A minibinder against a TNase-like domain from Hymenobacter

The binder covers a patch of strands and adjoining loops on a TNase-like domain-containing protein from Hymenobacter, where arginines lie among exposed valine and leucine side chains. All structures and changes in binding described here are computed, not measured.

The target sequence: MLTGSSAAAGSPGSGTDEPRTETGRVVRVIDGDTYDVLSGGRLLRVRLTGADAPELGQPYGRQVADSVRRLLTPRQLVALTLQGQDLYGRALATIALLPGTGKLPAVALDSLLVARGWAWAWAPRHKVPRLAAVQQQAQRQGRGLWHCSPAVPPSIWRNLSAAGKRRYASGCPR

The starting binder, of 63 residues: DIEEVIDELSDEVFEAFVKIIEDHPDRPARISANEDALTIYFDDVEIVLNIADPGDVKIKRLR

Folding the sequences together gives this model.
């Protein structure tokens, strides 16, 4: 039976398993790795995969968010590759910046953030070995958040007591 | 198509659109556009923004 295309379209857990790429326009930047993107008549709250930026209340977090707002200007055209949804209803995606005229190549946003020291190379379900080397170079060069001492990952920051947060808040000069 | 409409809005109209998004406590379920208006659909209201006049905002309560 060669109805495999219907069965291979695979209702069980695979209806959106294949990466789907669509275009969108950035409406606003929520924080360094979270953005509102309008695509196909939906306002998606997108969590960038491949990068984990400091939280807004975390050292360097506001500086990263401001820098990303200057990078993702209002209505910036992007390509989204959708990878699923998290427990908060955010669309998990990789993002490429698209030039409006097509004169410049697409720029992978996760690579750019990690290279500039605006995020850790990180994905919730998959290692990103290519970005690990990019992070190591940013660390060696003291880029962005890597001039802070210590640079505390967001997952650790979230779990710190109030005293712990105060201790680490002074480690990143403005 | 709606992405093209968004790109072509005046900055003033786009800022009004963003403010509607920011001011509502819930995320919109859908956004649509025609030649004259941008409509933002929330669960409890539809908000219609006139593309030519950002001060012309109409609110239609759904329940």
């Amino acid at each position: 039976m060669l109805t495999g295309s219907s069965a291979a379209a695979g209702s069980p857990g695979s209806g959106t398993d294949e990466p789907r790429t669509e275009t969108g326009r950035v409406v606003r930047v929520i924080d360094g790795d979270t953005y509102d993107v309008l695509s196909g008549g939906r306002l998606l709250r997108v969590r960038l995969t491949g990068a984990d930026a400091p939280e807004l209340g975390q050292p360097y977090g506001r500086q990263v968010a401001d820098s990303v707002r200057r990078l993702l200007t209002p209505r910036q055209l992007v390509a989204l590759t959708l990878q699923g949804q998290d427990l908060y209803g955010r669309a998990l995606a990789t993002i490429a910046l698209l030039p409006g005229t097509g004169k410049l190549p697409a720029v992978a946003l996760d690579s750019l953030l990690v290279a500039r020291g605006w995020a850790w190379a990180w994905a919730p379900r998959h290692k990103v070995p290519r970005l690990a080397a990019v992070q190591q170079q940013a660390q060696r060069q003291g880029r962005g958040l890597w001039h802070c001492s210590p640079a505390v990952p967001p997952s650790i920051w979230r779990n710190l007591s109030a005293a712990g947060k105060r201790r680490y808040a002074s480690g990143c000069p403005r | 198509d709606i992405e093209e409409v968004i790109d072509e809005l005046s900055d003033e109209v786009f800022e009004a659109f963003v403010k509607i998004i920011e001011d509502h406590p819930d995320r919109p379920a859908r956004i649509s556009a025609n030649e004259d208006a941008l409509t933002i659909y929330f669960d409890d209201v539809e908000i219609v923004l006139n593309i030519a006049d950002p001060g012309d905002v109409k609110i239609k309560r759904l329940r």

The binder's first helix lies along target Arg25 and Leu38, its second reaches Val27, Arg28, Leu43 and Arg75, and its first strand meets target Gly41. Each round edits the best design so far, called the template.

In round 1, the binder bearing Asp7Tyr and Asp11Glu is predicted to underperform the template by a wide margin. Binder Asp7, in the first helix, forms a salt bridge with target Arg25, and Asp11, in the second, forms one with Arg75. Tyrosine removes one charge and glutamate extends the other outward. The variant cannot be placed reliably on the target, so its new contacts are unknown.

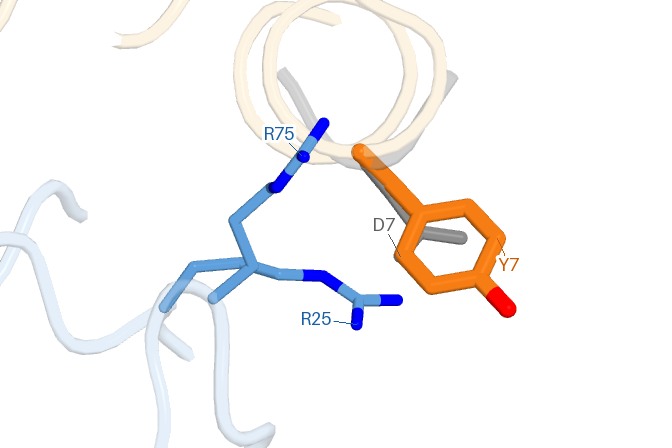
Asp7Tyr laid onto the template's pose near target Arg25 and Arg75, with the old side chain gray, the new one orange and target residues blue. Throughout, dashed lines are the polar contacts of just the one model drawn; only those that persist from model to model count as bonds in the text.

If Leu9Asp and Asp11Tyr are made, as in round 2, binding is expected to be severely compromised. Binder Leu9, in the loop between the helices, hydrogen bonds to target Arg75 through its backbone. No dependable complex emerges, suggesting that an acid at position 9 does not simply replace the one lost at 11.

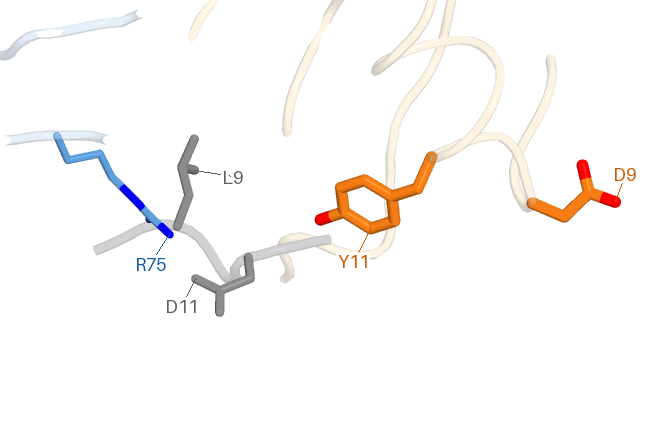
Leu9Asp and Asp11Tyr laid onto the template's pose beside target Arg75.

With Asp7Tyr, Asp26Gly and Ile31Val in round 3, binding is expected to increase relative to the template. Binder Tyr7 gives up the salt bridge but lies against target Arg25, as aromatic rings often do with arginine, and adds a backbone hydrogen bond to Arg75. Gly26, at a previously unengaged loop position, grazes Arg45. Val31 keeps the contact with Leu38 and the backbone bond to Gly41.

Binder Ala29 now touches target Leu43 and pairs with its backbone, while binder Ile2 and Pro28 lose their contacts. Better strand pairing may contribute, though no edit can be credited alone. All three enter the template, and tolerance of Tyr7 here casts suspicion on Asp11Glu in round 1.

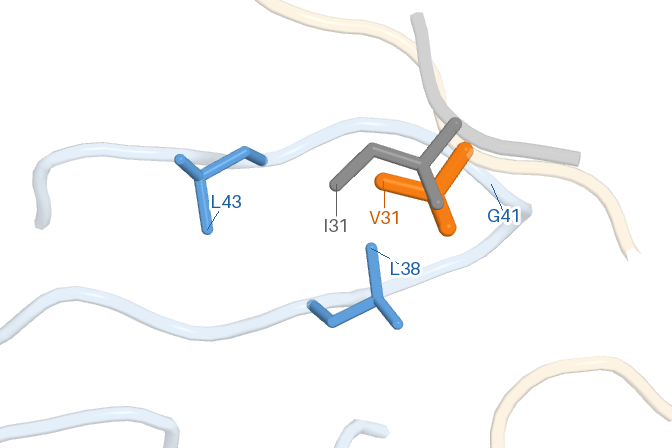
Ile31Val with target Leu38, Gly41 and Leu43.

One would expect the round 4 variant, with Ile6Val, Ser10Gly and Phe14Tyr, to bind far more weakly than the template. Binder Ile6 rests on target Leu38 and Arg75, Ser10 brushes Arg75, and Phe14 sits against Val27, Pro74 and Arg75. The edits shrink a hydrophobic side chain, loosen the loop and add a hydroxyl to a largely nonpolar contact. Any of these could explain why no convincing arrangement is found.

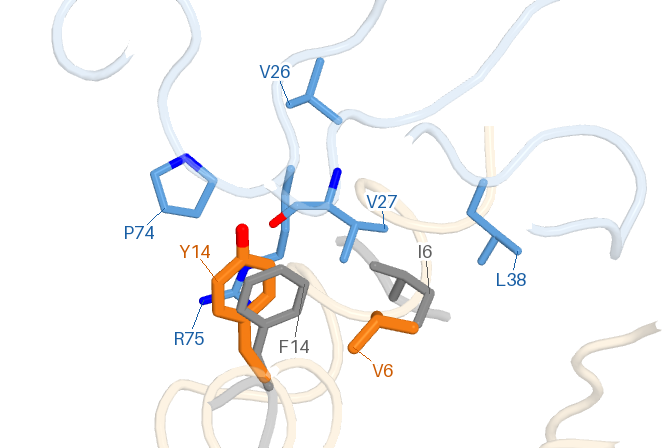
Ile6Val and Phe14Tyr laid onto the template's pose near target Val27, Leu38, Pro74 and Arg75.

Predicted binding by the Leu9Phe and Val18Thr variant of round 5 trails far behind the template's. Binder Leu9 contributes a backbone bond to target Arg75, and Val18, in the second helix, only skims Val27 and Arg28. These contacts do not explain why the variant's position becomes uncertain; the binder's own fold may be disturbed.

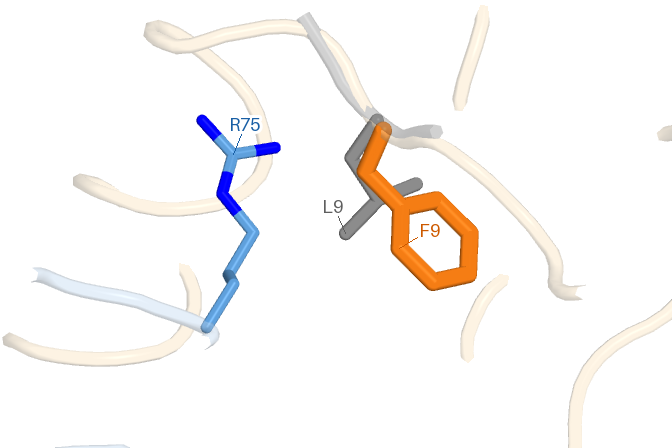
Leu9Phe laid onto the template's pose beside target Arg75.

In round 6, the binder bearing Glu3Ser and Asp11Trp is predicted to perform much worse than the template. Binder Glu3, early in the first helix, touches target Gly24 and hydrogen bonds with Arg25 and the Gly40 backbone. Serine has less reach, and tryptophan cannot preserve the salt bridge from position 11 to Arg75. The complex is too uncertain to interpret.

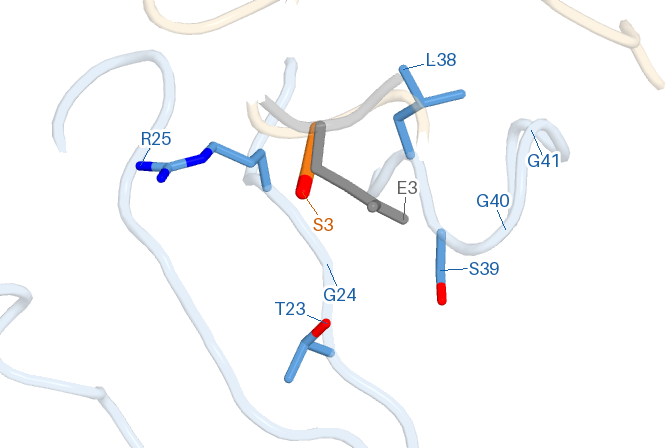
Glu3Ser laid onto the template's pose near target Gly24, Arg25 and Gly40.

If Glu3Leu, Tyr7His and Arg30Ala are made, as in round 7, binding would probably be compromised. Binder Leu3 trades the Gly40 bond for wider contact with target Thr23, Gly24 and Arg25. His7 hydrogen bonds to Arg25 but loses the backbone bond to Arg75, and Ala30, in the first strand, gives up a faint contact with Arg42.

Binder Ile2 and Pro28 regain contacts, but Ala29 parts from target Leu43 and binder Arg27 nears the like-charged Arg45. Reversal of the round 3 gains may account for the decline.

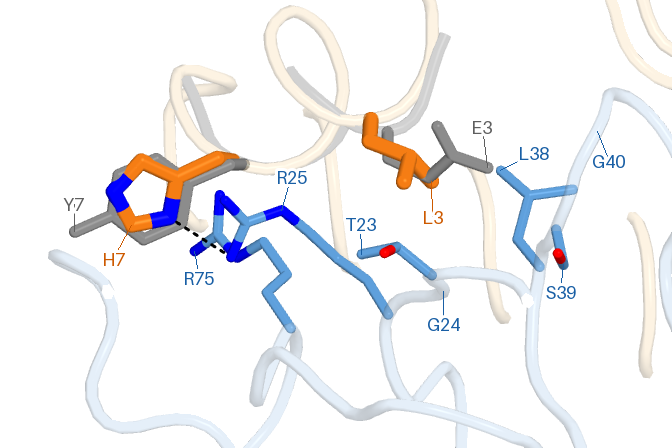
Glu3Leu and Tyr7His with target Thr23, Gly24, Arg25 and Arg75.

With Leu9Gln and Phe17Leu in round 8, binding is expected to fall steeply relative to the template. Binder Phe17, in the second helix, covers target Val27, which a smaller leucine may do less well, while glutamine makes the loop beside Arg75 more polar. The variant has no well-defined placement to distinguish these effects.

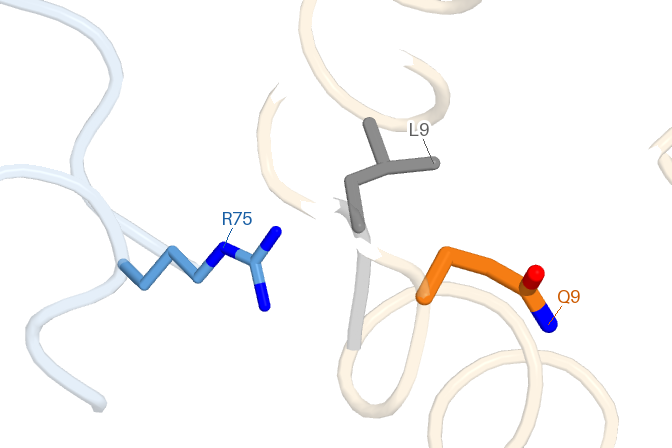
Leu9Gln beside target Arg75.

One would expect the round 9 variant, with Glu3Tyr, Leu9Gln and Asp11Asn, to bind much more weakly than the template. Tyrosine brings a bulky ring to the site by target Gly24, and asparagine keeps the size of binder Asp11 without the charge that attracts Arg75. The docking is again unreliable, and Leu9Gln is shared with the previous setback.

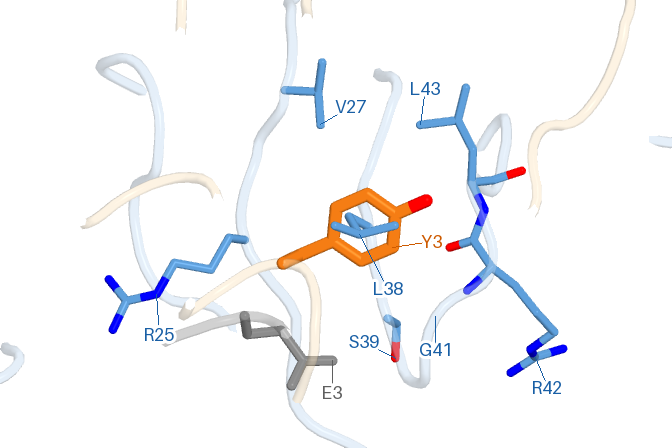
Glu3Tyr laid onto the template's pose near target Arg25, Leu38 and Ser39.

Predicted binding by the Glu3Val and Tyr41Lys variant of round 10 surpasses that of the template. Binder Val3 loses the Gly40 bond but nestles against target Gly24, Arg25 and Ser39, keeping its backbone bond to Arg25. Binder Glu4 gains a salt bridge with Arg25, and Ile6 shifts its side-chain contact from Arg75 to Arg25.

The compact valine plausibly lets the helix settle around Arg25. Binder position 41, in the second strand, makes no steady target contact before or after, though an indirect effect is possible. Both edits join the template.

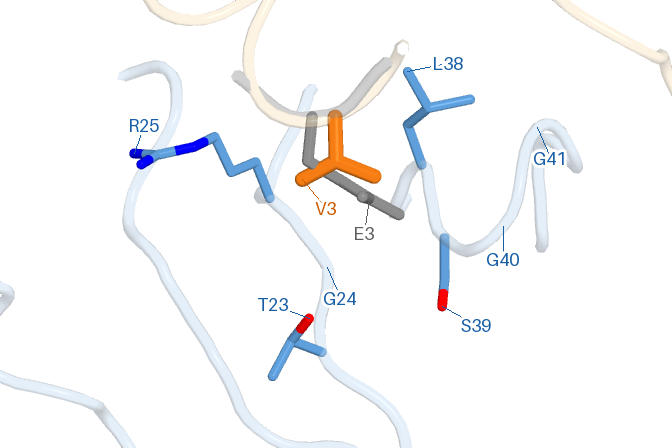
Glu3Val with target Gly24, Arg25, Ser39 and Gly40.

In round 11, the binder bearing Tyr7Gln, Phe14Asp and Ile21Tyr is predicted to fall far short of the template. The edits remove the binder's ring from target Arg25, put a charge against Val27 and Pro74, and enlarge the second-helix residue touching Leu43. So much change to nonpolar contacts could explain the lack of a credible complex.

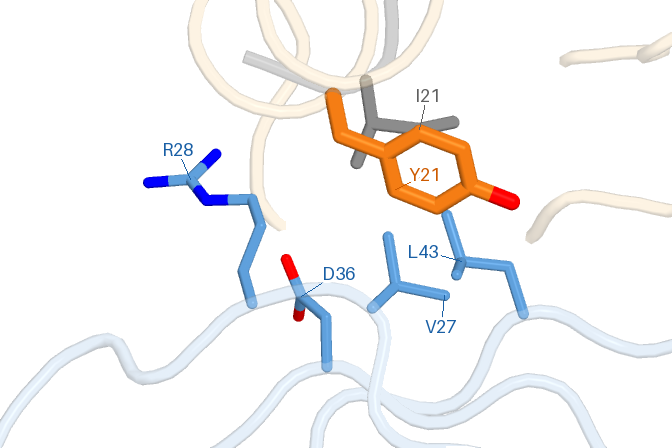
Ile21Tyr laid onto the template's pose near target Val27, Arg28 and Leu43.

If Val3Glu and Ile21Val are made, as in round 12, binding would probably be badly compromised. Binder Glu3 recovers the bond to target Gly40 but loses valine's contacts with Gly24, Arg25 and Ser39, and Ile6 leaves Arg25. The shorter Val21 still reaches Leu43. A new backbone bond from binder Ser10 to Arg75 and a salt bridge from Glu22 to Arg28 apparently do not compensate. This supports valine at position 3, although Ile21Val may share the cost.

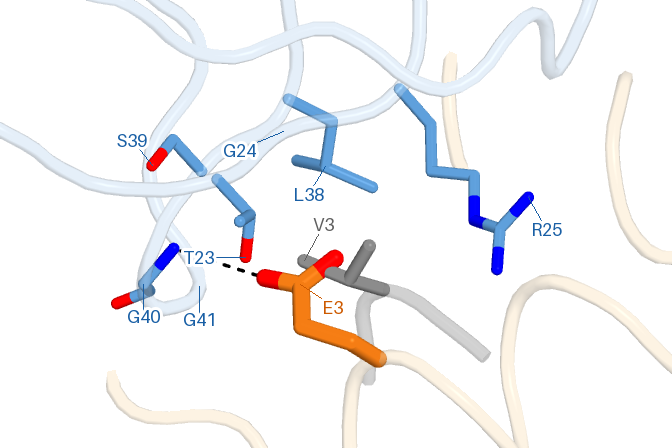
Val3Glu with target Gly24, Arg25, Ser39 and Gly40.

With Asp1Ser, Val5Phe and Asp11Glu in round 13, binding is expected to drop sharply relative to the template. Binder Asp1 and Val5 have no steady target contacts, whereas Asp11 pairs with target Arg75. The binding mode becomes uncertain, as in round 1, hinting that the acid's length matters as well as its charge.

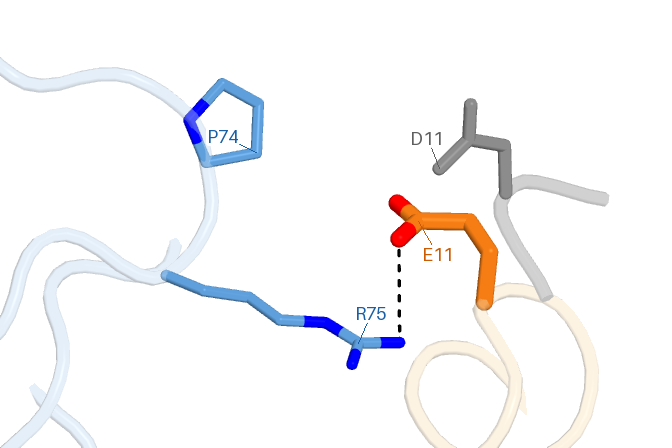
Asp11Glu beside target Pro74 and Arg75.

One would expect the round 14 variant, with Tyr7Gln and Glu22Trp, to bind far less tightly than the template. Binder Gln7 keeps tyrosine's contacts and adds a hydrogen bond to target Arg25, while Trp22, in the second helix, touches Arg28 as glutamate did. The contacts alone do not explain the loss, though a broad ring at 7 or a negative charge at 22 may be missed.

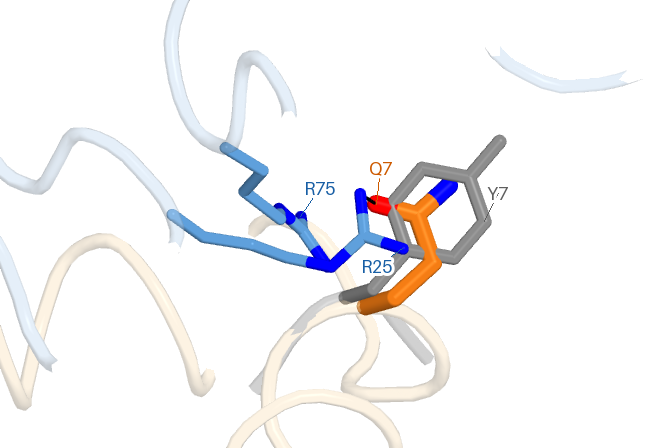
Tyr7Gln with target Arg25 and Arg75.

Predicted binding by the Ile6Phe and Arg30Tyr variant of round 15 lags far behind the template's. Binder Phe6 keeps target Leu38 and reaches Val27 and Arg75, but loses Arg25 and the backbone bond to Arg75. Tyr30 removes a like-charge pairing with Arg42, yet hardly meets the target. The binder shifts and its Glu22 leaves Arg28, perhaps because the ring at 6 is too bulky.

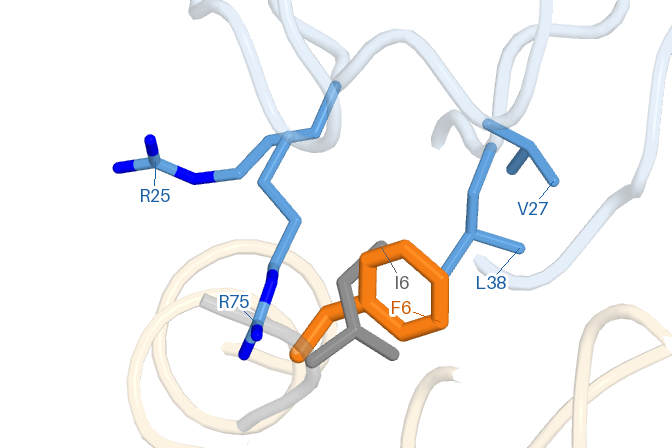
Ile6Phe with target Arg25, Val27, Leu38 and Arg75.

In round 16, the binder bearing Val3His and Phe14Ile is predicted to underperform the template greatly. Histidine is larger and more polar than the valine fitted against target Gly24 and Ser39, and isoleucine lacks the flat face that binder Phe14 offers Val27, Pro74 and Arg75. Neither change can be assessed structurally, because the placement is doubtful.

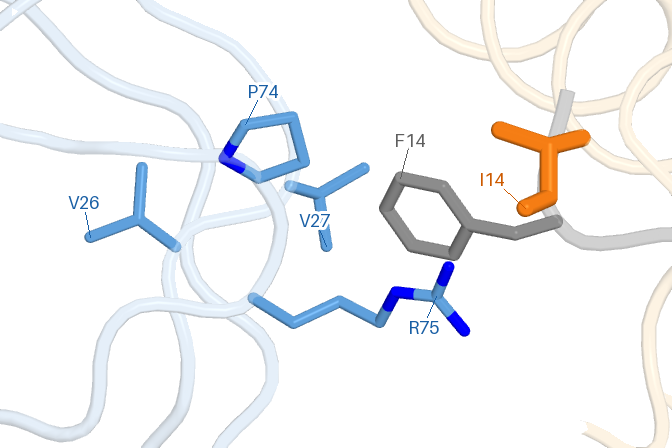
Phe14Ile laid onto the template's pose near target Val27, Pro74 and Arg75.

If Tyr7Gln and Val31Gln are made, as in round 17, binding is expected to suffer heavily. Binder Gln7 again hydrogen bonds to target Arg25. Gln31 abandons Leu38 and the Gly41 backbone for Arg42 and Leu43, bonding to the Leu43 backbone as binder Ala29 loses its hold there. Disrupted strand pairing is a plausible cause, though Gln7 may also contribute.

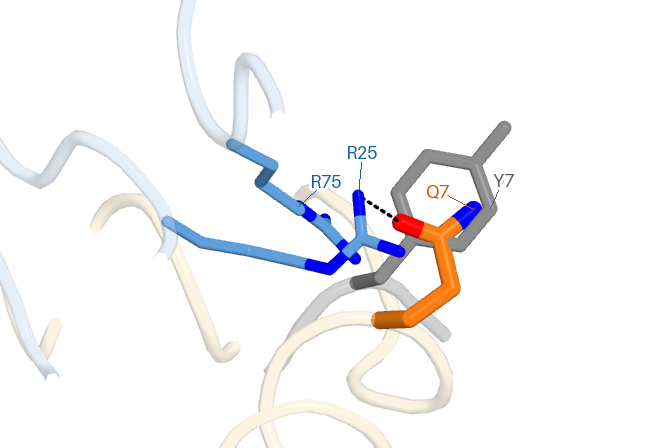
Tyr7Gln with target Arg25 and Arg75.

With Tyr7Phe and Val31Phe in round 18, binding is expected to sink far below the template's. Binder position 7 keeps a ring but loses its hydroxyl, while position 31 gains bulk where valine meets target Leu38 and Gly41. Crowding of the paired strands is conceivable, but no trustworthy structure is available to show it.

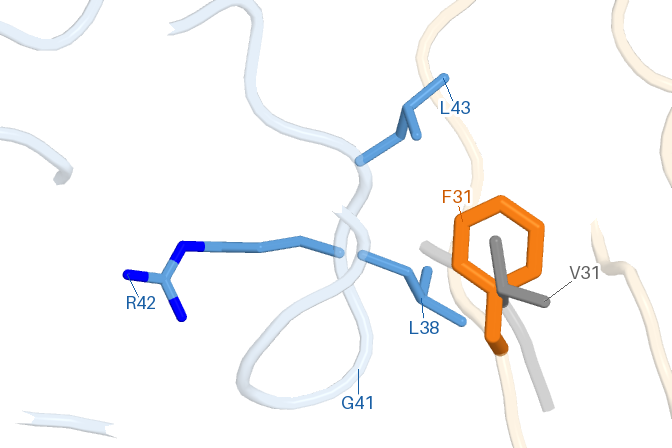
Val31Phe laid onto the template's pose near target Leu38, Gly41, Arg42 and Leu43.

The best design is the round 10 template, carrying Glu3Val, Asp7Tyr, Asp26Gly, Ile31Val and Tyr41Lys. Its interface is modelled with confidence, and it is predicted to bind far better than the starting binder.

Its sequence: DIVEVIYELSDEVFEAFVKIIEDHPGRPARVSANEDALTIKFDDVEIVLNIADPGDVKIKRLR

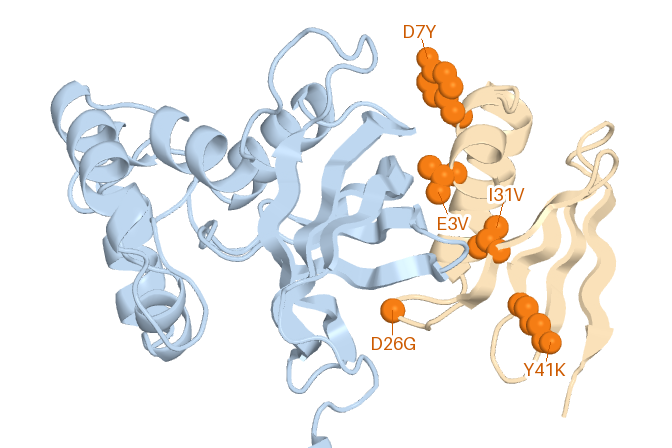
The whole final complex, with the target pale blue, the binder pale orange and side chains that differ from the start shown as orange spheres.

Because the edits always come in groups, preferences at single positions remain inferences. Around target Arg25, the predictions favor a compact valine at binder position 3, an acid at 4, isoleucine at 6 and tyrosine at 7. At target Arg75, they favor backbone hydrogen bonds from binder positions 6, 7 and 9, with a short, charged aspartate at 11. Target Val27, Leu38 and Leu43 call for hydrophobic cover from binder Phe14, Phe17, Ile6, Val31 and Ile21, while small residues at 29 and 31 suit backbone pairing with target Leu43 and Gly41.

The predictions argue against replacing binder Leu9, Asp11 or Phe14, since every variant that does so fares far worse. They also discourage bulky rings at 3, 6 and 31, and trading a close nonpolar fit or strand pairing for an extra side-chain hydrogen bond.